# A helical minibinder against a helix-turn-helix protein

A loop glutamine stands out on this target, a helix-turn-helix domain-containing protein from Xanthomonadaceae, because helices 2 and 3 of the starting binder both meet it. Every structure here is predicted, and every verdict on binding is computed from those structures rather than measured.

Target sequence: MENLTASEIIDRLGGTAEVARICQIKSPSVSEWRSKGIPPARRQFLELLKPEAFAAPPAAVVRTFSDKRLSKRALRAKLGLNNDAQLAKMLQLRVELVEAWAEEDQVPSIPQVLRLLGIEEPPPSWRP

Starting binder: SMLEKVLKELKKIAEKYKVSESIYDYFEKLARKKFKKHPSPKSQEKISKVFLPHFKATVEERRQ

The two are predicted to dock like this:
């Protein structure tokens, strides 16, 4: 789920004061939007003005290595780890699970791996 | 042009609500910049439909 909240959008635009300056309104009005949502007319205008603030994280951020496959060996090398036990500890997974991954196969795209690589899925509020 | 139509409407709204010339000038500059960047008729129609309601909401909020 990659929906941006009003608060995140406002921060990307430069913060409450900056959005207030852009819209030529008072800061408390913009602060209100953080909880109530950005009014449709304002949202459409701000999207027009700075579409980058409304861009969901690209799918490529979540899947930045669709063309760059990280094997378990490469992942250990990237992290400076010497064995699967160290990798399992860092991923907070059972050692036998990590040992079951083939050395040269792409590591599974599970939340623990993605979080470690800085490829953030929204924190899971439920199981996949 | 679509720009001239938008600016005419912005001016009408600014005069109706007695908004300062500086606020009108700010939005005029913004509109000219956006229309210049997006010359296609389809883009300009979209910009027009977005710009007017936003400006109207601002002037209504600033009304004395």
């Amino acid at each position: 789920m990659e929906n941006l909240t009003a608060s995140e959008i406002i921060d990307r635009l430069g913060g409450t004061a900056e959005v207030a300056r852009i819209c030529q309104i008072k800061s408390p009005s913009v602060s209100e939007w953080r909880s109530k949502g950005i009014p449709p007319a304002r949202r459409q205008f701000l999207e027009l003005l700075k579409p980058e603030a409304f861009a969901a994280p690209p799918a490529a951020v979540v899947r930045t290595f669709s063309d760059k496959r990280l094997s378990k060996r490469a992942l250990r090398a990237k992290l400076g780890l010497n064995n699967d036990a160290q990798l399992a500890k860092m991923l907070q997974l059972r050692v036998e699970l990590v040992e079951a991954w083939a050395e040269e196969d792409q590591v599974p795209s599970i939340p623990q791996v993605l979080r470690l690589l800085g490829i953030e899925e929204p924190p899971p509020s439920w199981r996949p | 042009s679509m720009l001239e139509k938008v600016l005419k409407e912005l001016k009408k709204i600014a005069e109706k609500y007695k908004v300062s010339e500086s606020i009108y000038d700010y939005f005029e500059k913004l509109a000219r910049k956006k229309f210049k960047k997006h010359p296609s008729p389809k883009s300009q129609e979209k910009i027009s439909k977005v710009f007017l309601p936003h400006f109207k909401a601002t002037v209504e909020e600033r009304r004395q």

That glutamine is target Q24. The site also offers exposed backbone nearby, the charged R42, and a hydrophobic patch of F45, L48 and L49. Each variant is made from, and compared with, the parent sequence, meaning the best design so far.

## Along helix 2

What does I to V at position 23 do? The variant is level with the parent sequence by the score and is not kept. Binder I23 rests against target Q24, which the shorter valine only grazes. Binder E61 also loses its salt bridge to target R42, with no evident cost.

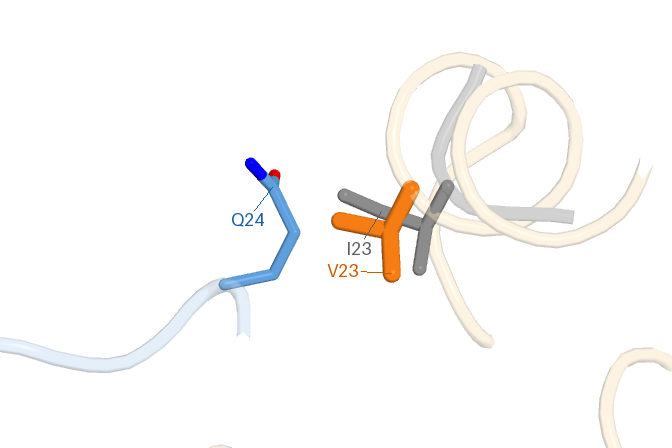
I to V at position 23 beside target Q24, with the old side chain gray, the new one orange and target residues blue. The close-ups each come from a single predicted structure, whose polar contacts are dashed; the text goes by what most predictions agree on, which may be fewer bonds.

How does K to H at position 34 fare? The score is about the same, so lysine stays. Histidine gives up the hydrogen bond to the backbone of target L48 but still lies against L48 and L49, suggesting that this bond contributes little.

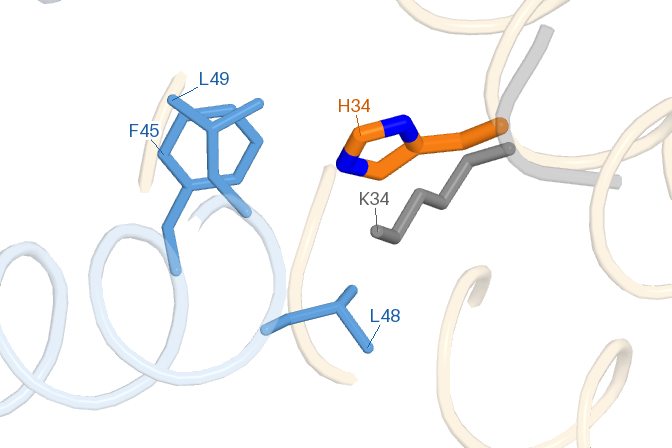
K to H at position 34, with target F45, L48 and L49.

## Helix 3 and the target loop

What follows from Y to I at position 26, A to W at position 57 and R to L at position 62? The variant is far inferior by the score and is dropped. In the parent sequence, Y26 and R62 hydrogen-bond to the backbone of target I22 and Q24 respectively, while A57 just brushes target R42. Aliphatic side chains cannot make those bonds, and tryptophan may crowd the arginine, but no reliable complex is predicted and the causes cannot be separated.

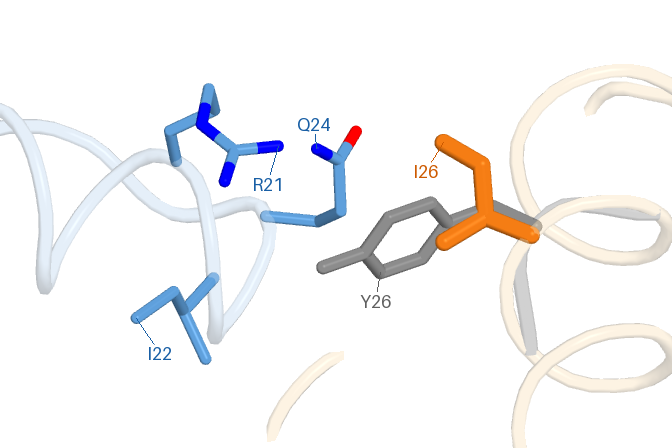
Y to I at position 26, overlaid on the parent pose, with target R21, I22 and Q24.

What about V to G at position 50, H to D at position 54 and T to V at position 58? By the score, this combination is far inferior, and its placement is uncertain. Binder V50 had covered target Q44, F45 and L48, while H54 and T58 had hydrogen-bonded to target R42. Lost packing, altered polar contacts and glycine's tendency to loosen a helix could each contribute.

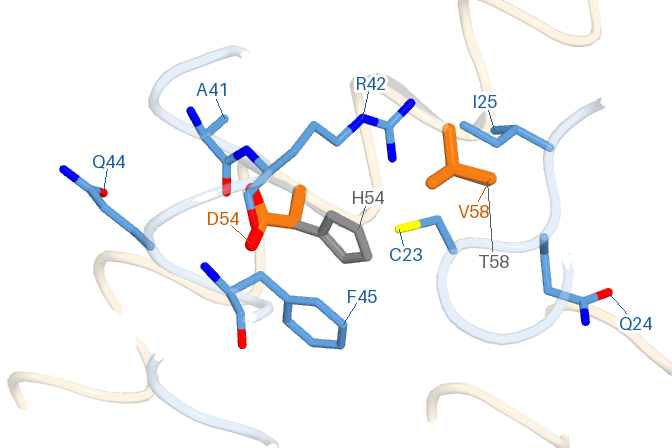
T to V at position 58 and H to D at position 54, overlaid on the parent pose, with target C23, Q24, I25, R42 and F45.

How does H to Y at position 54 perform alone? It is far inferior by the score, so histidine remains. Binder H54 nestles among target C23, R42 and F45 and hydrogen-bonds to the arginine. The variant has no dependable pose, but the longer tyrosine plausibly does not fit this space.

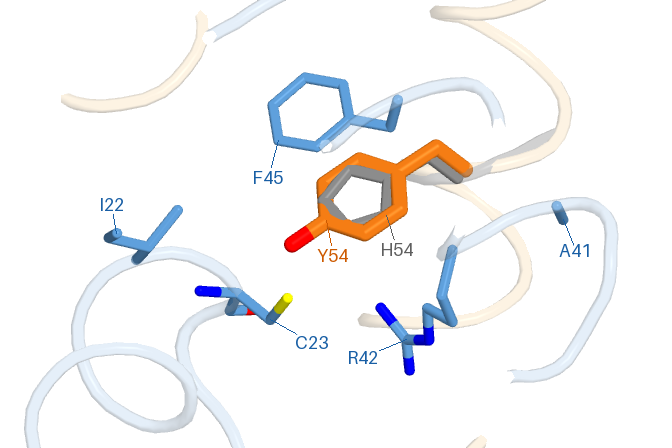
H to Y at position 54, overlaid on the parent pose, with target C23, R42 and F45.

What happens with T to S at position 58? The variant is inferior by the score and is set aside. Binder T58 hydrogen-bonds to target R42 and the C23 backbone while touching Q24 and I25. Serine keeps the hydroxyl, so the missing methyl may matter for packing or for aiming that group, although the new contacts cannot be established.

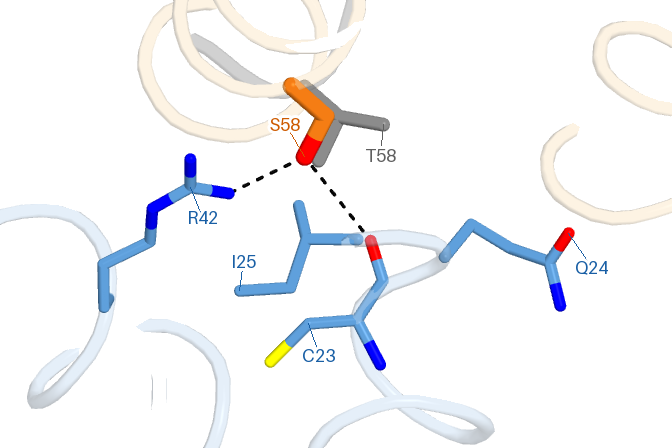
T to S at position 58, with target C23, Q24, I25 and R42.

## Around target Q24

What is the effect of F to H at position 27? This variant is superior by the score and becomes the parent sequence. Binder F27 lay against target Q24, and histidine keeps that contact while also meeting F45. A compact polar ring may suit this boundary between an amide and a hydrophobic patch.

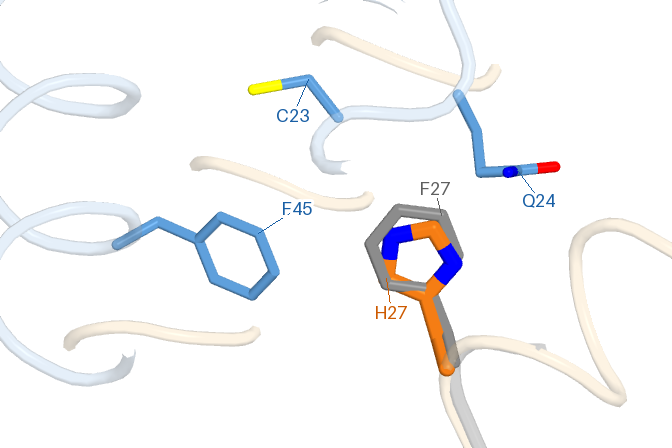
F to H at position 27, with the old binder overlaid on the new pose beside target C23, Q24 and F45.

And Y to H at position 26? The result is superior by the score, so H26 is carried forward with H27. Histidine preserves tyrosine's packing against target I22 and Q24 and its hydrogen bond to the I22 backbone, and it also bonds to the R21 backbone. That addition may explain the gain, which comes even though binder L30 loses contact with target F45 and L49.

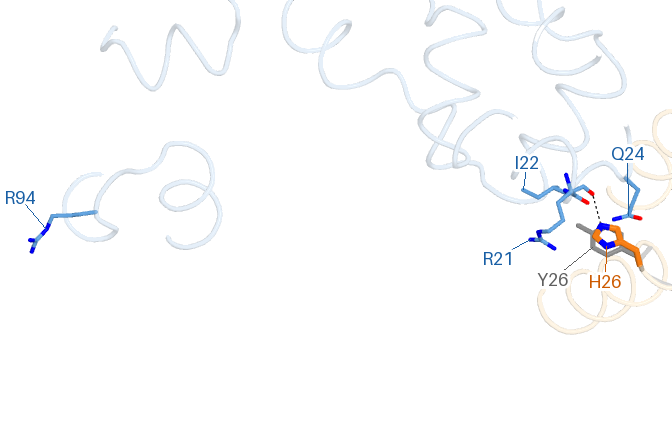
Y to H at position 26, with target R21, I22, Q24 and R94.

## The hydrophobic patch and its surroundings

How do H to I at position 27, K to W at position 34 and R to I at position 62 work together? They are far inferior by the score and are discarded. Binder I27 keeps target F45 but loses Q24, and I62 cannot hydrogen-bond to the Q24 backbone. Binder W34 still covers target L48 and L49 without lysine's backbone bond, and H26 stops packing against target I22. A looser hold on the loop region is a plausible cause, though no substitution is isolated.

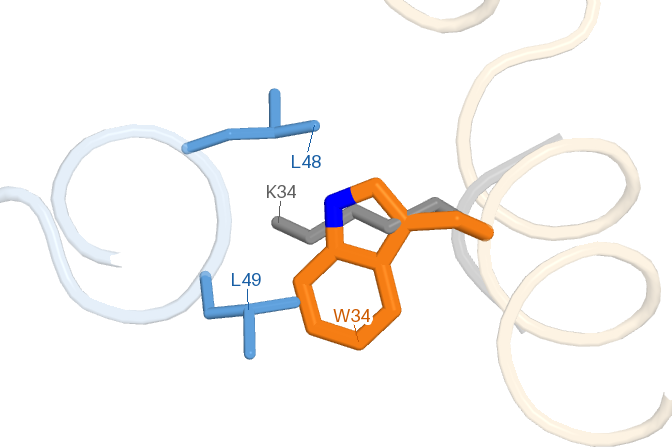
K to W at position 34, with target L48 and L49.

What does K to Q at position 34 change? By the score it is roughly a tie, and the parent sequence stands. Glutamine touches target L49 but gives up both the packing and the backbone bond at L48, again suggesting a tolerant position.

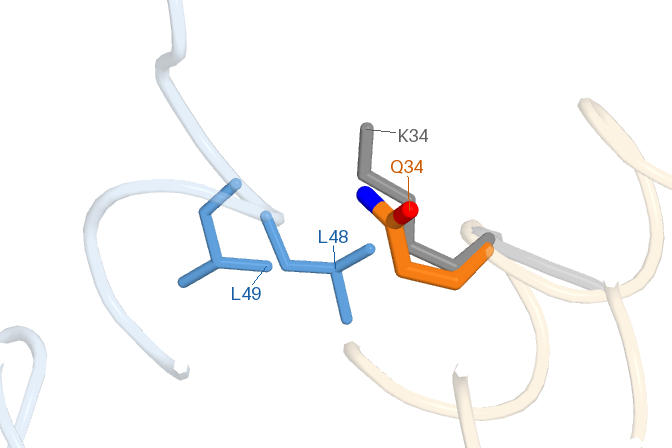
K to Q at position 34, with target L48 and L49.

Where does K to R at position 36 leave the design? It is comparable by the score, and the substitution is not kept. Neither side chain at this helix 2 position makes lasting contact with the target, and the charge is conserved.

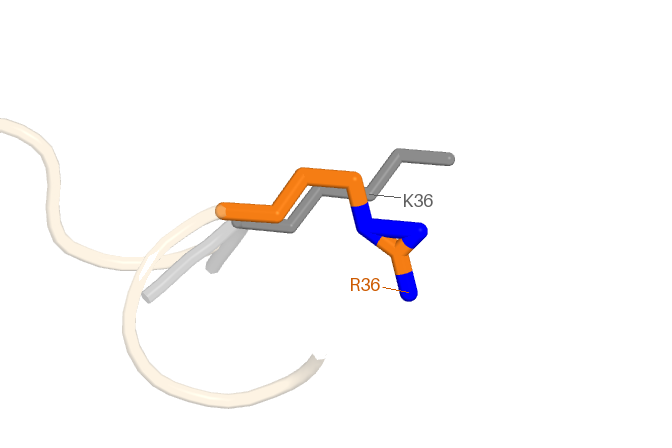
K to R at position 36, with no target residue near enough to draw.

What comes of I to F at position 23, V to E at position 50 and F to L at position 51? The variant is far inferior by the score, with no trustworthy placement. In the parent sequence, I23 meets target Q24, while V50 and F51 both cover target F45 and L48. A carboxylate would be costly to bury there, but added bulk at 23 or the lost ring at 51 could also be responsible.

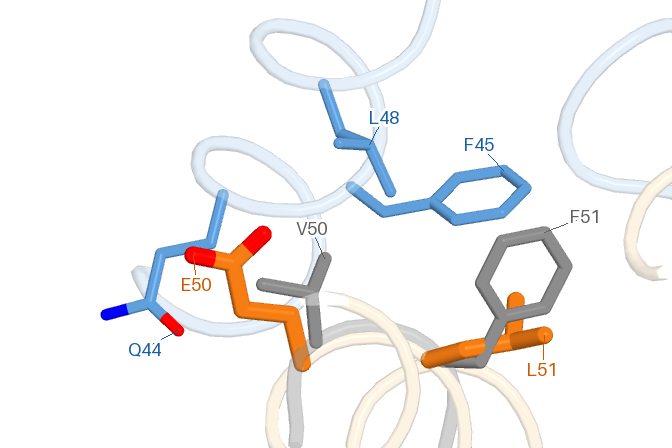
V to E at position 50 and F to L at position 51, overlaid on the parent pose, with target Q44, F45 and L48.

## The binder's histidines and periphery

How does H to N at position 54 compare? It is inferior by the score, and H54 stays. Asparagine retains the hydrogen bonding to target R42 and the contact with F45 but no longer reaches C23, and binder H27 loses target F45. Taken with the tyrosine result, this suggests that histidine's size matters alongside its polarity.

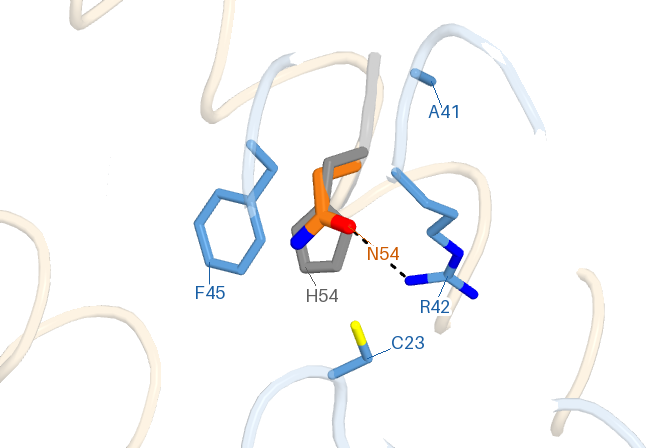
H to N at position 54, with target C23, A41, R42 and F45.

What results from K to R at position 18? The score hardly moves, and the parent sequence is retained. This position lies in a binder loop, where neither residue steadily engages the target.

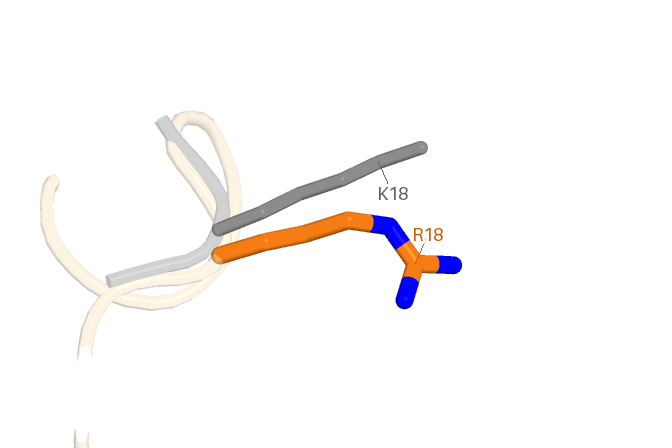
K to R at position 18, with no target residue close enough to show.

How does H to W at position 27 turn out? Tryptophan is far inferior by the score and is not adopted. Its fused rings may be too large for histidine's place against target Q24 and F45, though the predicted arrangement is too uncertain to confirm this.

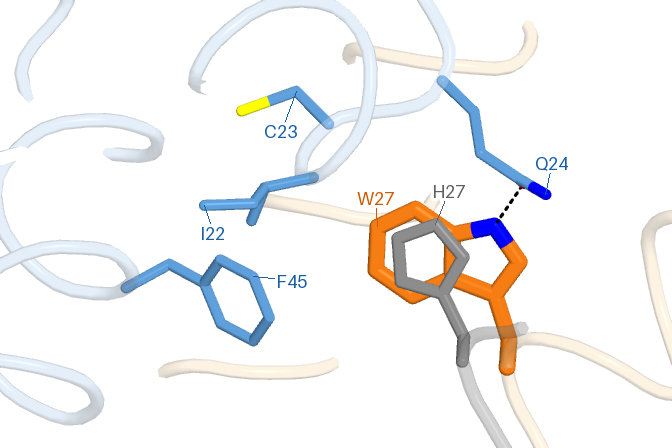
H to W at position 27, with target I22, C23, Q24 and F45.

What about H to V at position 26? By the score, valine is inferior, so histidine remains. Valine still touches target Q24 but loses the packing against I22 and the hydrogen bonds to the R21 and I22 backbone. Binder L30 regains target L49, apparently without making up the difference.

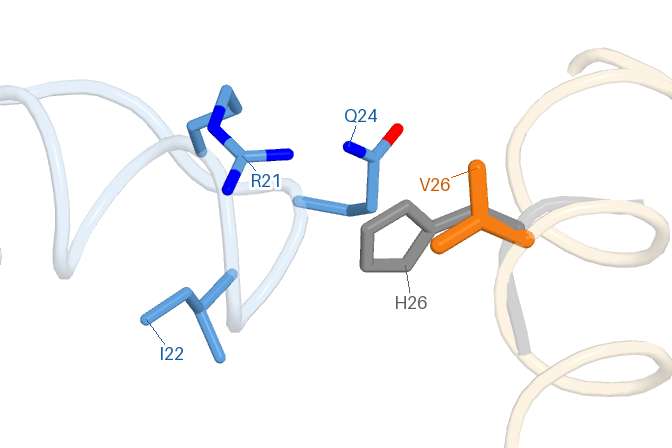
H to V at position 26, with target R21, I22 and Q24.

What do K to R at position 29, K to Q at position 34 and V to A at position 59 do together? The variant is superior by the score, and all three are kept. Binder Q34 lies against target L48 and L49 without lysine's backbone bond, while positions 29 and 59 have no persistent target contact before or after. These contacts do not explain the gain, and Q34 alone made little difference.

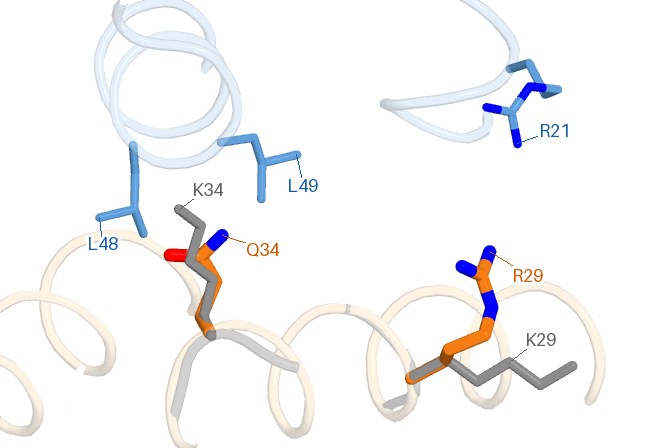
K to Q at position 34 and K to R at position 29, with target R21, L48 and L49.

## The whole interface

That last variant is the best overall, far superior to the start by the score and with a confidently predicted interface. It carries the new residues H26, H27, R29, Q34 and A59.

Final binder: SMLEKVLKELKKIAEKYKVSESIYDHHERLARKQFKKHPSPKSQEKISKVFLPHFKATAEERRQ

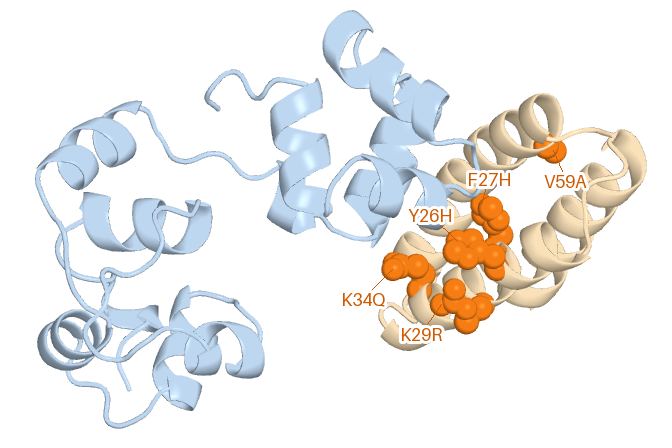
The final complex, with the target pale blue, the binder pale orange and side chains that differ from the start as orange spheres.

The predictions favor compact polar rings around the target loop: binder H26 bonding to the backbone of target R21 and I22, H27 spanning target Q24 and F45, and H54 fitting among target C23, R42 and F45. At binder position 58 they prefer threonine to serine. Binder E61 and R62 extend the polar contacts to target S29, R42 and the Q24 backbone, although neither is tested alone.

Over the target's hydrophobic patch, the favored designs keep nonpolar I47, V50 and F51, while position 34 accepts lysine, histidine or glutamine. The predictions argue against larger rings at 27 and 54, asparagine at 54 and valine at 26. Less certainly, because the evidence comes from combined substitutions, they also discourage glycine or a negative charge at 50 and an aliphatic side chain at 62.